The target is an EthD domain-containing protein from Alphaproteobacteria. Its sequence is: MSASYIVRYHGTAPDPTAFVDHYRNSHAPILQRFPGIGSLVLHKGADFTDPFPVNPGGNLLIAEMTFDDLPSLNAALASSARADARDDFREFPAFDGEVTHQAFVSERLF

The binder is a nanobody of 113 residues, which starts as: QVQLQESGGGLVQPGGSLRLSCAASGTSVELLQLGWYRQAPGKERELVASINGRGIIYYAESVEGRFTISRDNVKNTLYLQMNSLKPEDTAMYYCRDVMYNSWGQGTQVTVSS

Predicted structure:
Amino acid sequence: MSASYIVRYHGTAPDPTAFVDHYRNSHAPILQRFPGIGSLVLHKGADFTDPFPVNPGGNLLIAEMTFDDLPSLNAALASSARADARDDFREFPAFDGEVTHQAFVSERLF
Amino acid sequence: QVQLQESGGGLVQPGGSLRLSCAASGTSVELLQLGWYRQAPGKERELVASINGRGIIYYAESVEGRFTISRDNVKNTLYLQMNSLKPEDTAMYYCRDVMYNSWGQGTQVTVSS
């Protein structure tokens, strides 16, 4: 089984392009230095068509980082690169919403 | 652990001024990404103004030119100077730090017609 660290930016940014650009150009290079990180995928909110009624999500961005296991994820969170990522968070453009962090133990079903 | 406490709200006439304060503890205000939010009855909370770690400031269009955000690193306090107040500025005002997702308790601003 693998582990994922998921950060959700639920809400809006007054300048969404500038927010994403900061993530891509400044934040992501810092995350690449996390020890043991396997991947980083940045999910940008998108419009979709579903023929059934659904309650659409409100996330501007979801960042998904993968690790071999939970111990590897925790080691990355304890690293100096993690501290650098926390410092960079204060550099983001304005955000009107909530930022949450959650770890998952992942199982591939197909 | 970051704690935030607002003060300075009150009742004011249209066209009047108020200065809100947000005292921070647990870390220095210059290391935070701070903002002022407001919520009027029956409405969603909205971002009014923010200042990031580099001192870059944002204002909502509805308050630009009338409100000024600032921080005092010696007093460890965030301010919102509100000038030319209008009845539509009536709301509970909160300060917030995005880094720690910390909120203050709020301070009421009422602009009476």

The site centers on a stretch of the target that runs from a helix (Arg86, Phe89, Arg90, Glu91) through a loop (Phe92 to Phe95) into a strand (Asp96 to Val99), with Tyr9, Pro14 and Phe19 nearby. Numbering is sequential along each chain and follows no antibody scheme. All structures and outcomes here are computed predictions, untested by experiment. Each mutant is made from, and compared with, the parent, meaning the best design so far.

The first mutant changes Tyr58 to Phe, and the prediction is reduced binding. In the parent, this CDR2 tyrosine lies against target Pro14 and Ala94. Phenylalanine lacks only the hydroxyl, which suggests that the group matters, but the mutant cannot be placed reliably enough to show why.

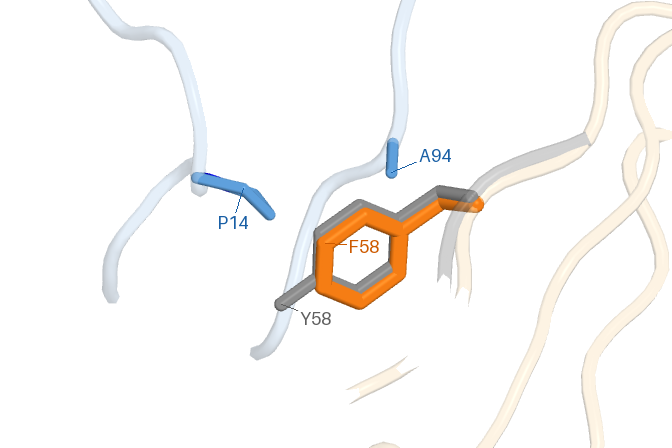
Binder Tyr58 to Phe beside target Pro14 and Ala94, with the old side chain in gray, the new one in orange and target residues in blue. Dashes in these pictures mark polar contacts in a single prediction; the text goes by what most predictions agree on, which may be fewer bonds.

For Leu31 to Glu, the computed change in binding is essentially none. The CDR1 leucine only grazes target Arg90, so there is little to lose. The glutamate sits near the like charge of target Asp87, with no evident net cost, and the edit is not kept.

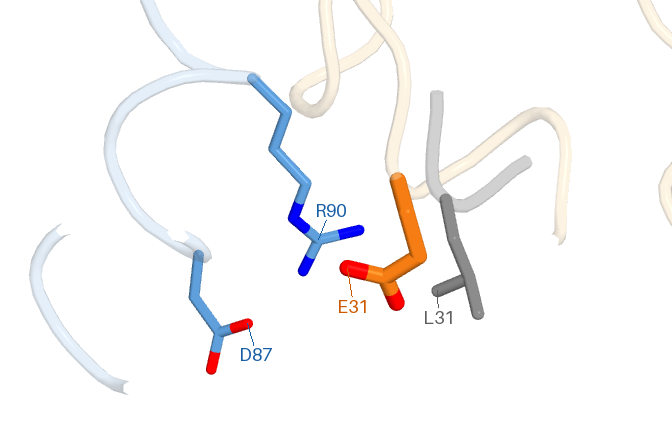
Binder Leu31 to Glu, with target Asp87 and Arg90.

Asn52 to Phe in the binder is predicted to weaken binding greatly. The CDR2 asparagine hydrogen-bonds to the backbone of target Glu91. A phenyl ring cannot make that bond and may be too bulky, though the mutant yields no dependable structure to confirm either cause.

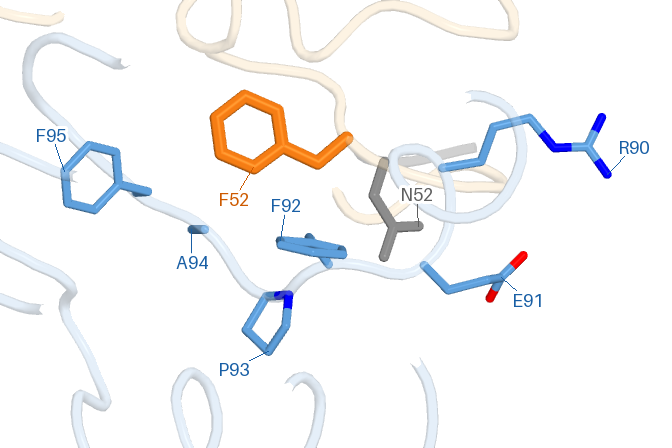
Binder Asn52 to Phe, with target residues Arg90 through Phe95.

Per the model, Leu32 to Glu probably impairs recognition of the target. This CDR1 leucine has only marginal contact with target Arg90, too little to explain the loss, and the mutant's placement is uncertain. Perhaps the leucine supports the shape of its own loop.

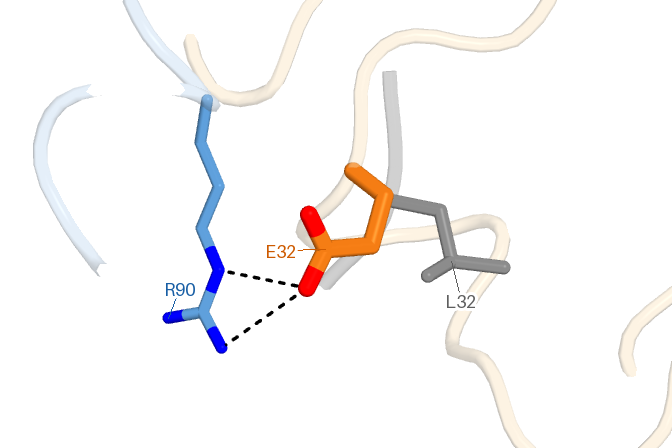
Binder Leu32 to Glu, with target Arg90.

With Arg96 to Tyr, predicted affinity goes down. The CDR3 arginine donates a hydrogen bond to the backbone of target Gly97. No trustworthy complex emerges for the mutant, but a rigid tyrosine plausibly cannot reach the same carbonyl. The starting design remains the parent.

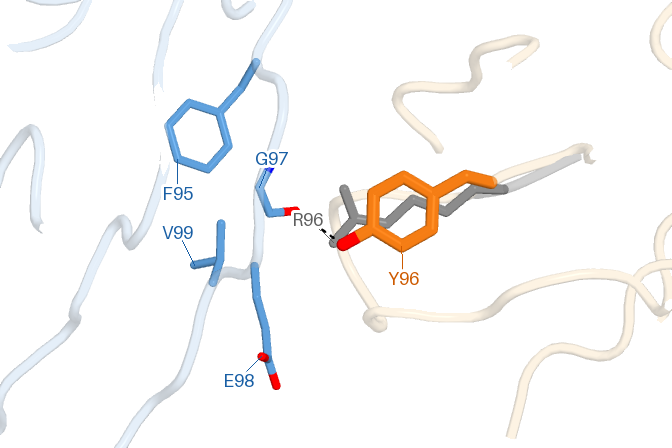
Binder Arg96 to Tyr, with target Phe95, Gly97, Glu98 and Val99.

After Val98 to Pro, the binder is expected to bind far more tightly. Valine at this CDR3 position rests on target Phe89, whereas proline rests on Phe95. Its neighbors also gain contacts, binder Met99 with target Val99 and binder Asn101 with target Glu98. Proline restricts the backbone and may settle CDR3 against the target's strand. This mutant becomes the parent.

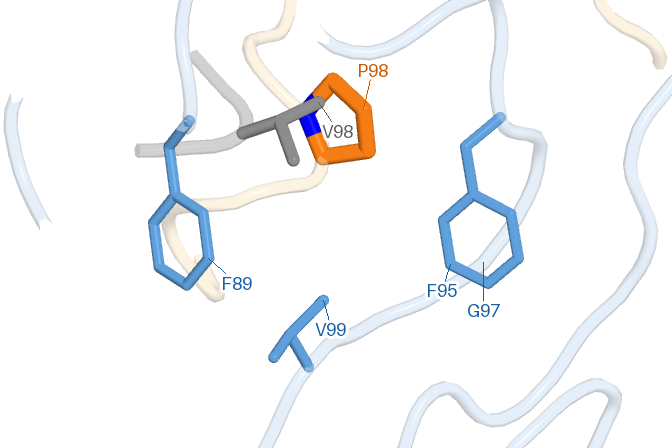
Binder Val98 to Pro, with target Phe89, Phe95, Gly97 and Val99.

The next mutant changes Tyr58 to Asp, and the prediction is sharply reduced binding. A short, charged side chain replaces the ring that covers target Pro14 and Ala94, and no convincing binding mode is found. Taken with the phenylalanine result, this suggests that both ring and hydroxyl are useful.

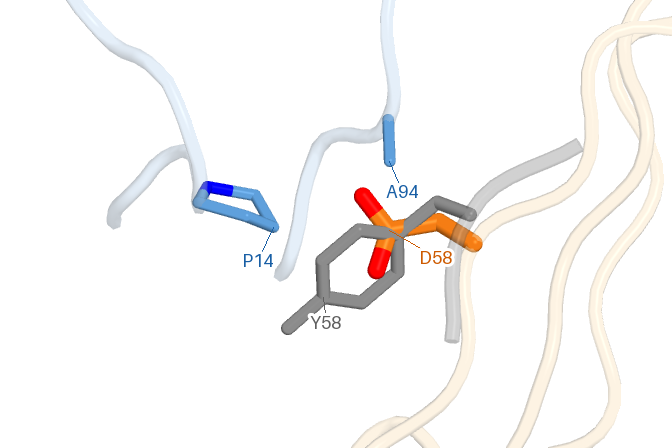
Binder Tyr58 to Asp, with target Pro14 and Ala94.

For Leu31 to Glu together with Met99 to Phe, the computed change in binding is an increase. Binder residue 31 trades packing against target Arg90 for a salt bridge to it. Phe99 keeps methionine's contacts with target Phe19, Phe89, Phe92 and Val99, reaches Tyr9 as well, and hydrogen-bonds through its backbone to Arg86. Binder Asn101 loses its contact with target Glu98. A ring should suit so aromatic a pocket, but this mutant cannot apportion the credit. Both edits are carried forward.

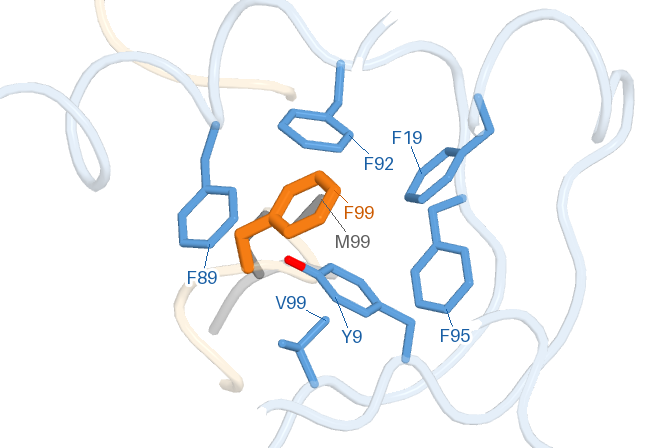
Binder Met99 to Phe, with target Tyr9, Phe19, Phe89, Phe92, Phe95 and Val99.

Glu31 to Leu and Gln33 to Tyr, both in the binder's CDR1, are together predicted to weaken binding greatly. The salt bridge to target Arg90 disappears. Gln33 leans on that arginine and hydrogen-bonds to the backbone of target Phe92 and Pro93; tyrosine spreads farther across the loop and bonds to the backbone of Pro93, Ala94 and Phe95. Meanwhile, binder Pro98 loses its hold on target Phe95. The larger side chain may gain its contacts at the expense of CDR3. Neither edit is kept.

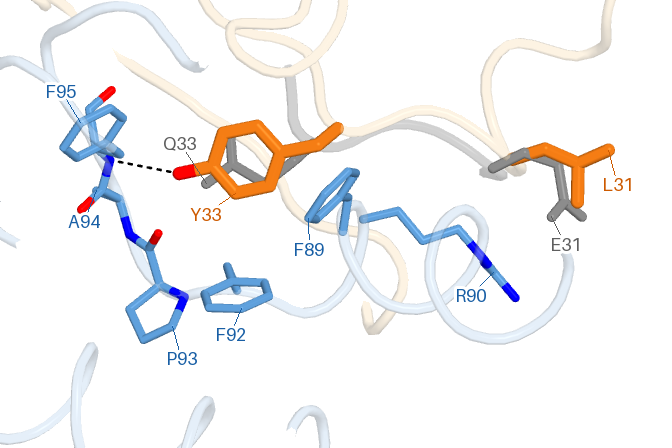
Binder Gln33 to Tyr and Glu31 to Leu, with target Phe89, Arg90 and Phe92 through Phe95.

Per the model, Gly53 to Arg probably impairs recognition severely. The arginine, in CDR2, retains glycine's main-chain hydrogen bond with target Arg90, packs against Arg90 and Glu91, and forms salt bridges with Asp87 and Glu91. The backbone of binder Glu31 also gains a bond to Arg90. However, the new positive charge lies close to that of Arg90, and binder Asn52 loses its bond to the Glu91 backbone. These costs may outweigh the gains, and the parent stands.

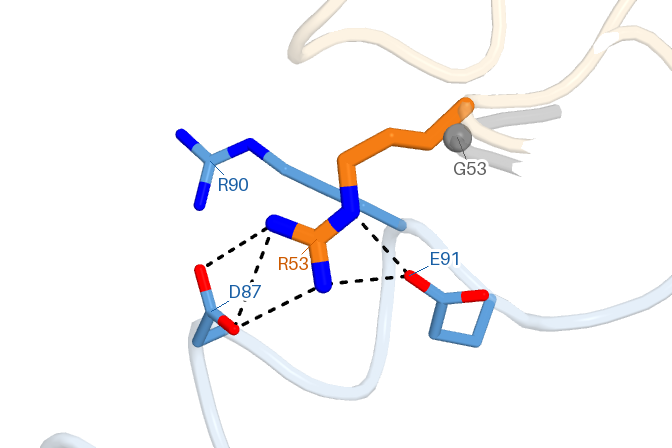
Binder Gly53 to Arg, with target Asp87, Arg90 and Glu91.

With Gln33 to Asn, predicted affinity goes up. The side chain still lies against target Arg90, but its backbone partners shift from Phe92 and Pro93 to Phe89 and Phe92. Shorter by one methylene, the amide appears to fit better where the target's helix turns into the loop. This mutant is the new parent.

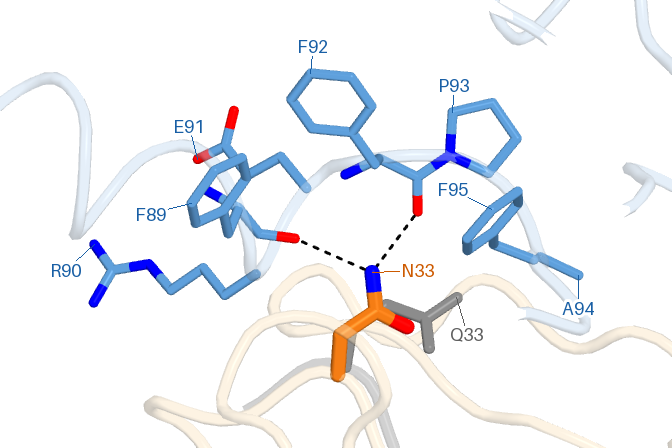
Binder Gln33 to Asn, with target residues Phe89 through Phe95.

After Leu32 to Ile and Gly53 to Arg, the binder is expected to bind more loosely. Isoleucine, like leucine, hardly meets target Arg90. Arg53 again pairs with target Asp87 and Glu91, and binder Tyr100 gains packing and a hydrogen bond at target Arg86. Binder Glu31 exchanges its salt bridge to Arg90 for a backbone hydrogen bond. These contacts offer no clear cause for the decline, and both edits are dropped.

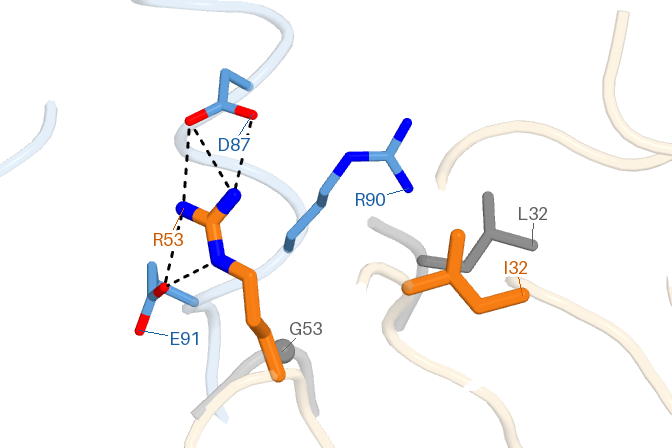
Binder Gly53 to Arg and Leu32 to Ile, with target Asp87, Arg90 and Glu91.

Another mutant changes Gly53 to Arg alone, now in the Asn33 parent, and the prediction is roughly unchanged binding. Arg53 keeps the main-chain bond with target Arg90, forms both salt bridges and adds a bond to the Asp87 backbone, while binder Glu31 again swaps its salt bridge for a backbone bond. In contrast to the Gln33 background, binder Asn52 keeps its bond and no close like-charge pair appears, which may explain the tolerance. The comparison also implicates Ile32 in the preceding loss, at least alongside Arg53. The parent keeps its glycine.

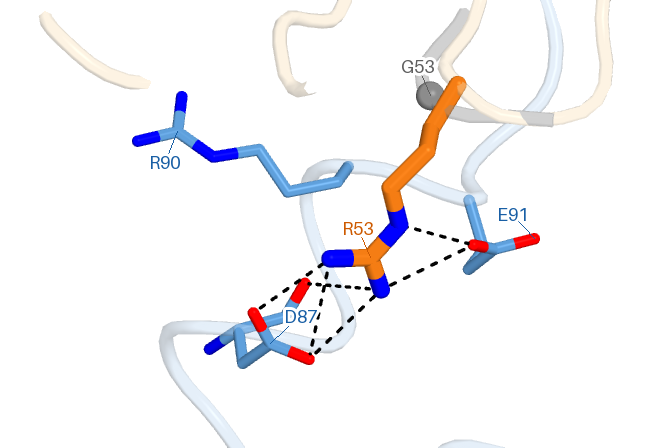
Binder Gly53 to Arg, with target Asp87, Arg90 and Glu91.

For Asn52 to Arg, the computed change in binding is a large decrease. The parent's asparagine bonds to the backbone of target Glu91, whereas the mutant has no well-defined placement. Arginine can donate hydrogen bonds yet fares poorly, as phenylalanine does, so size and geometry probably matter here.

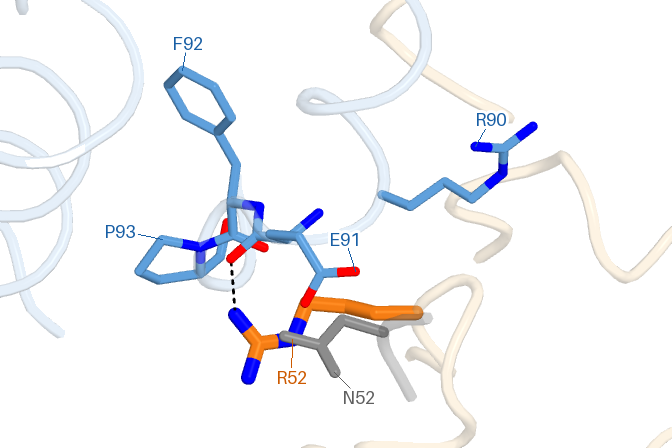
Binder Asn52 to Arg, with target residues Arg90 through Pro93.

Glu31 to Leu in the binder is predicted to leave binding much as it is. The salt bridge with target Arg90 gives way to a glancing contact, so the ion pair seems to add little. This points, though in different backgrounds, to Phe99 as the source of the earlier paired gain and to Tyr33 as the source of the large paired loss. Glu31 stays in the parent.

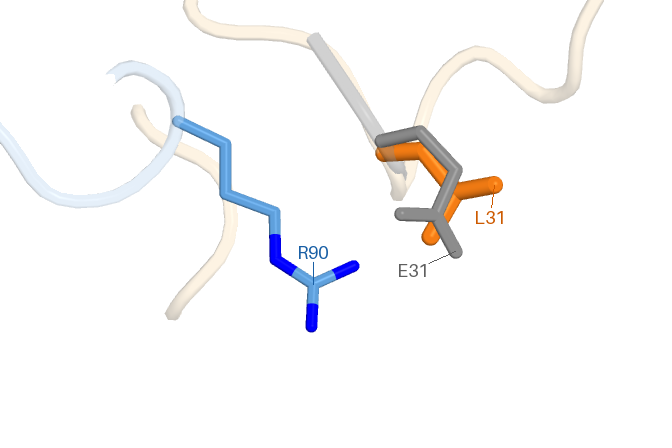
Binder Glu31 to Leu, with target Arg90.

Per the model, Pro98 to Val with Phe99 to Met probably leaves recognition intact. Valine scarcely reaches target Phe95, which proline contacts. Methionine still meets target Tyr9, Phe19, Phe89, Phe92 and Phe95, losing only Val99, and binder Asn101 regains packing against target Glu98. The contacts do not fully explain why undoing edits from two improved mutants costs so little. Possibly Asn33 seats the binder well enough for either CDR3 to serve. The parent is retained.

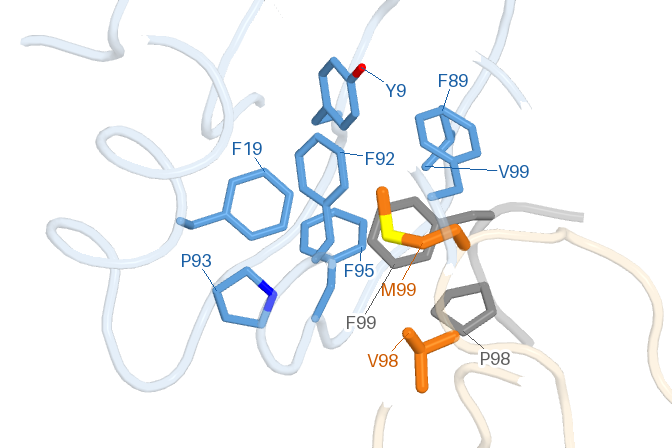
Binder Phe99 to Met and Pro98 to Val, with target Tyr9, Phe19, Phe89, Phe92, Pro93, Phe95 and Val99.

The best design overall carries Leu31 to Glu, Gln33 to Asn, Val98 to Pro and Met99 to Phe. It is predicted to bind far better than the start, through a confidently modelled interface. Its sequence is: QVQLQESGGGLVQPGGSLRLSCAASGTSVEELNLGWYRQAPGKERELVASINGRGIIYYAESVEGRFTISRDNVKNTLYLQMNSLKPEDTAMYYCRDPFYNSWGQGTQVTVSS

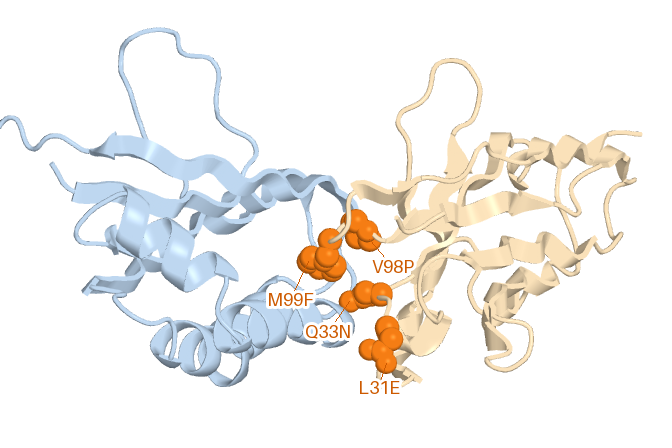
The whole final complex, with the target in pale blue, the binder in pale orange and side chains that differ from the start as orange spheres.

The predictions favor a binder that hydrogen-bonds to this target's exposed backbone and covers its aromatic pocket. Compact amides suit binder positions 33 and 52, arginine at 96 reaches the target's strand, and tyrosine at 58 covers target Pro14 and Ala94. The pocket takes a large hydrophobic side chain at binder position 99. Pro98 with Phe99 serves well, although valine with methionine does about equally once Asn33 is present. Binder framework residues Tyr37, Arg45 and Leu47 complete the modelled interface around target Asp96, but no mutant tests them.

The predictions disfavor bulky residues at binder position 52 and probably 33, phenylalanine or aspartate at 58, tyrosine at 96, and glutamate or perhaps even isoleucine in place of Leu32. Added salt bridges to the target's helix bring no clear benefit: position 31 accepts leucine or glutamate, and arginine at 53 is at best equal to glycine and can be far worse.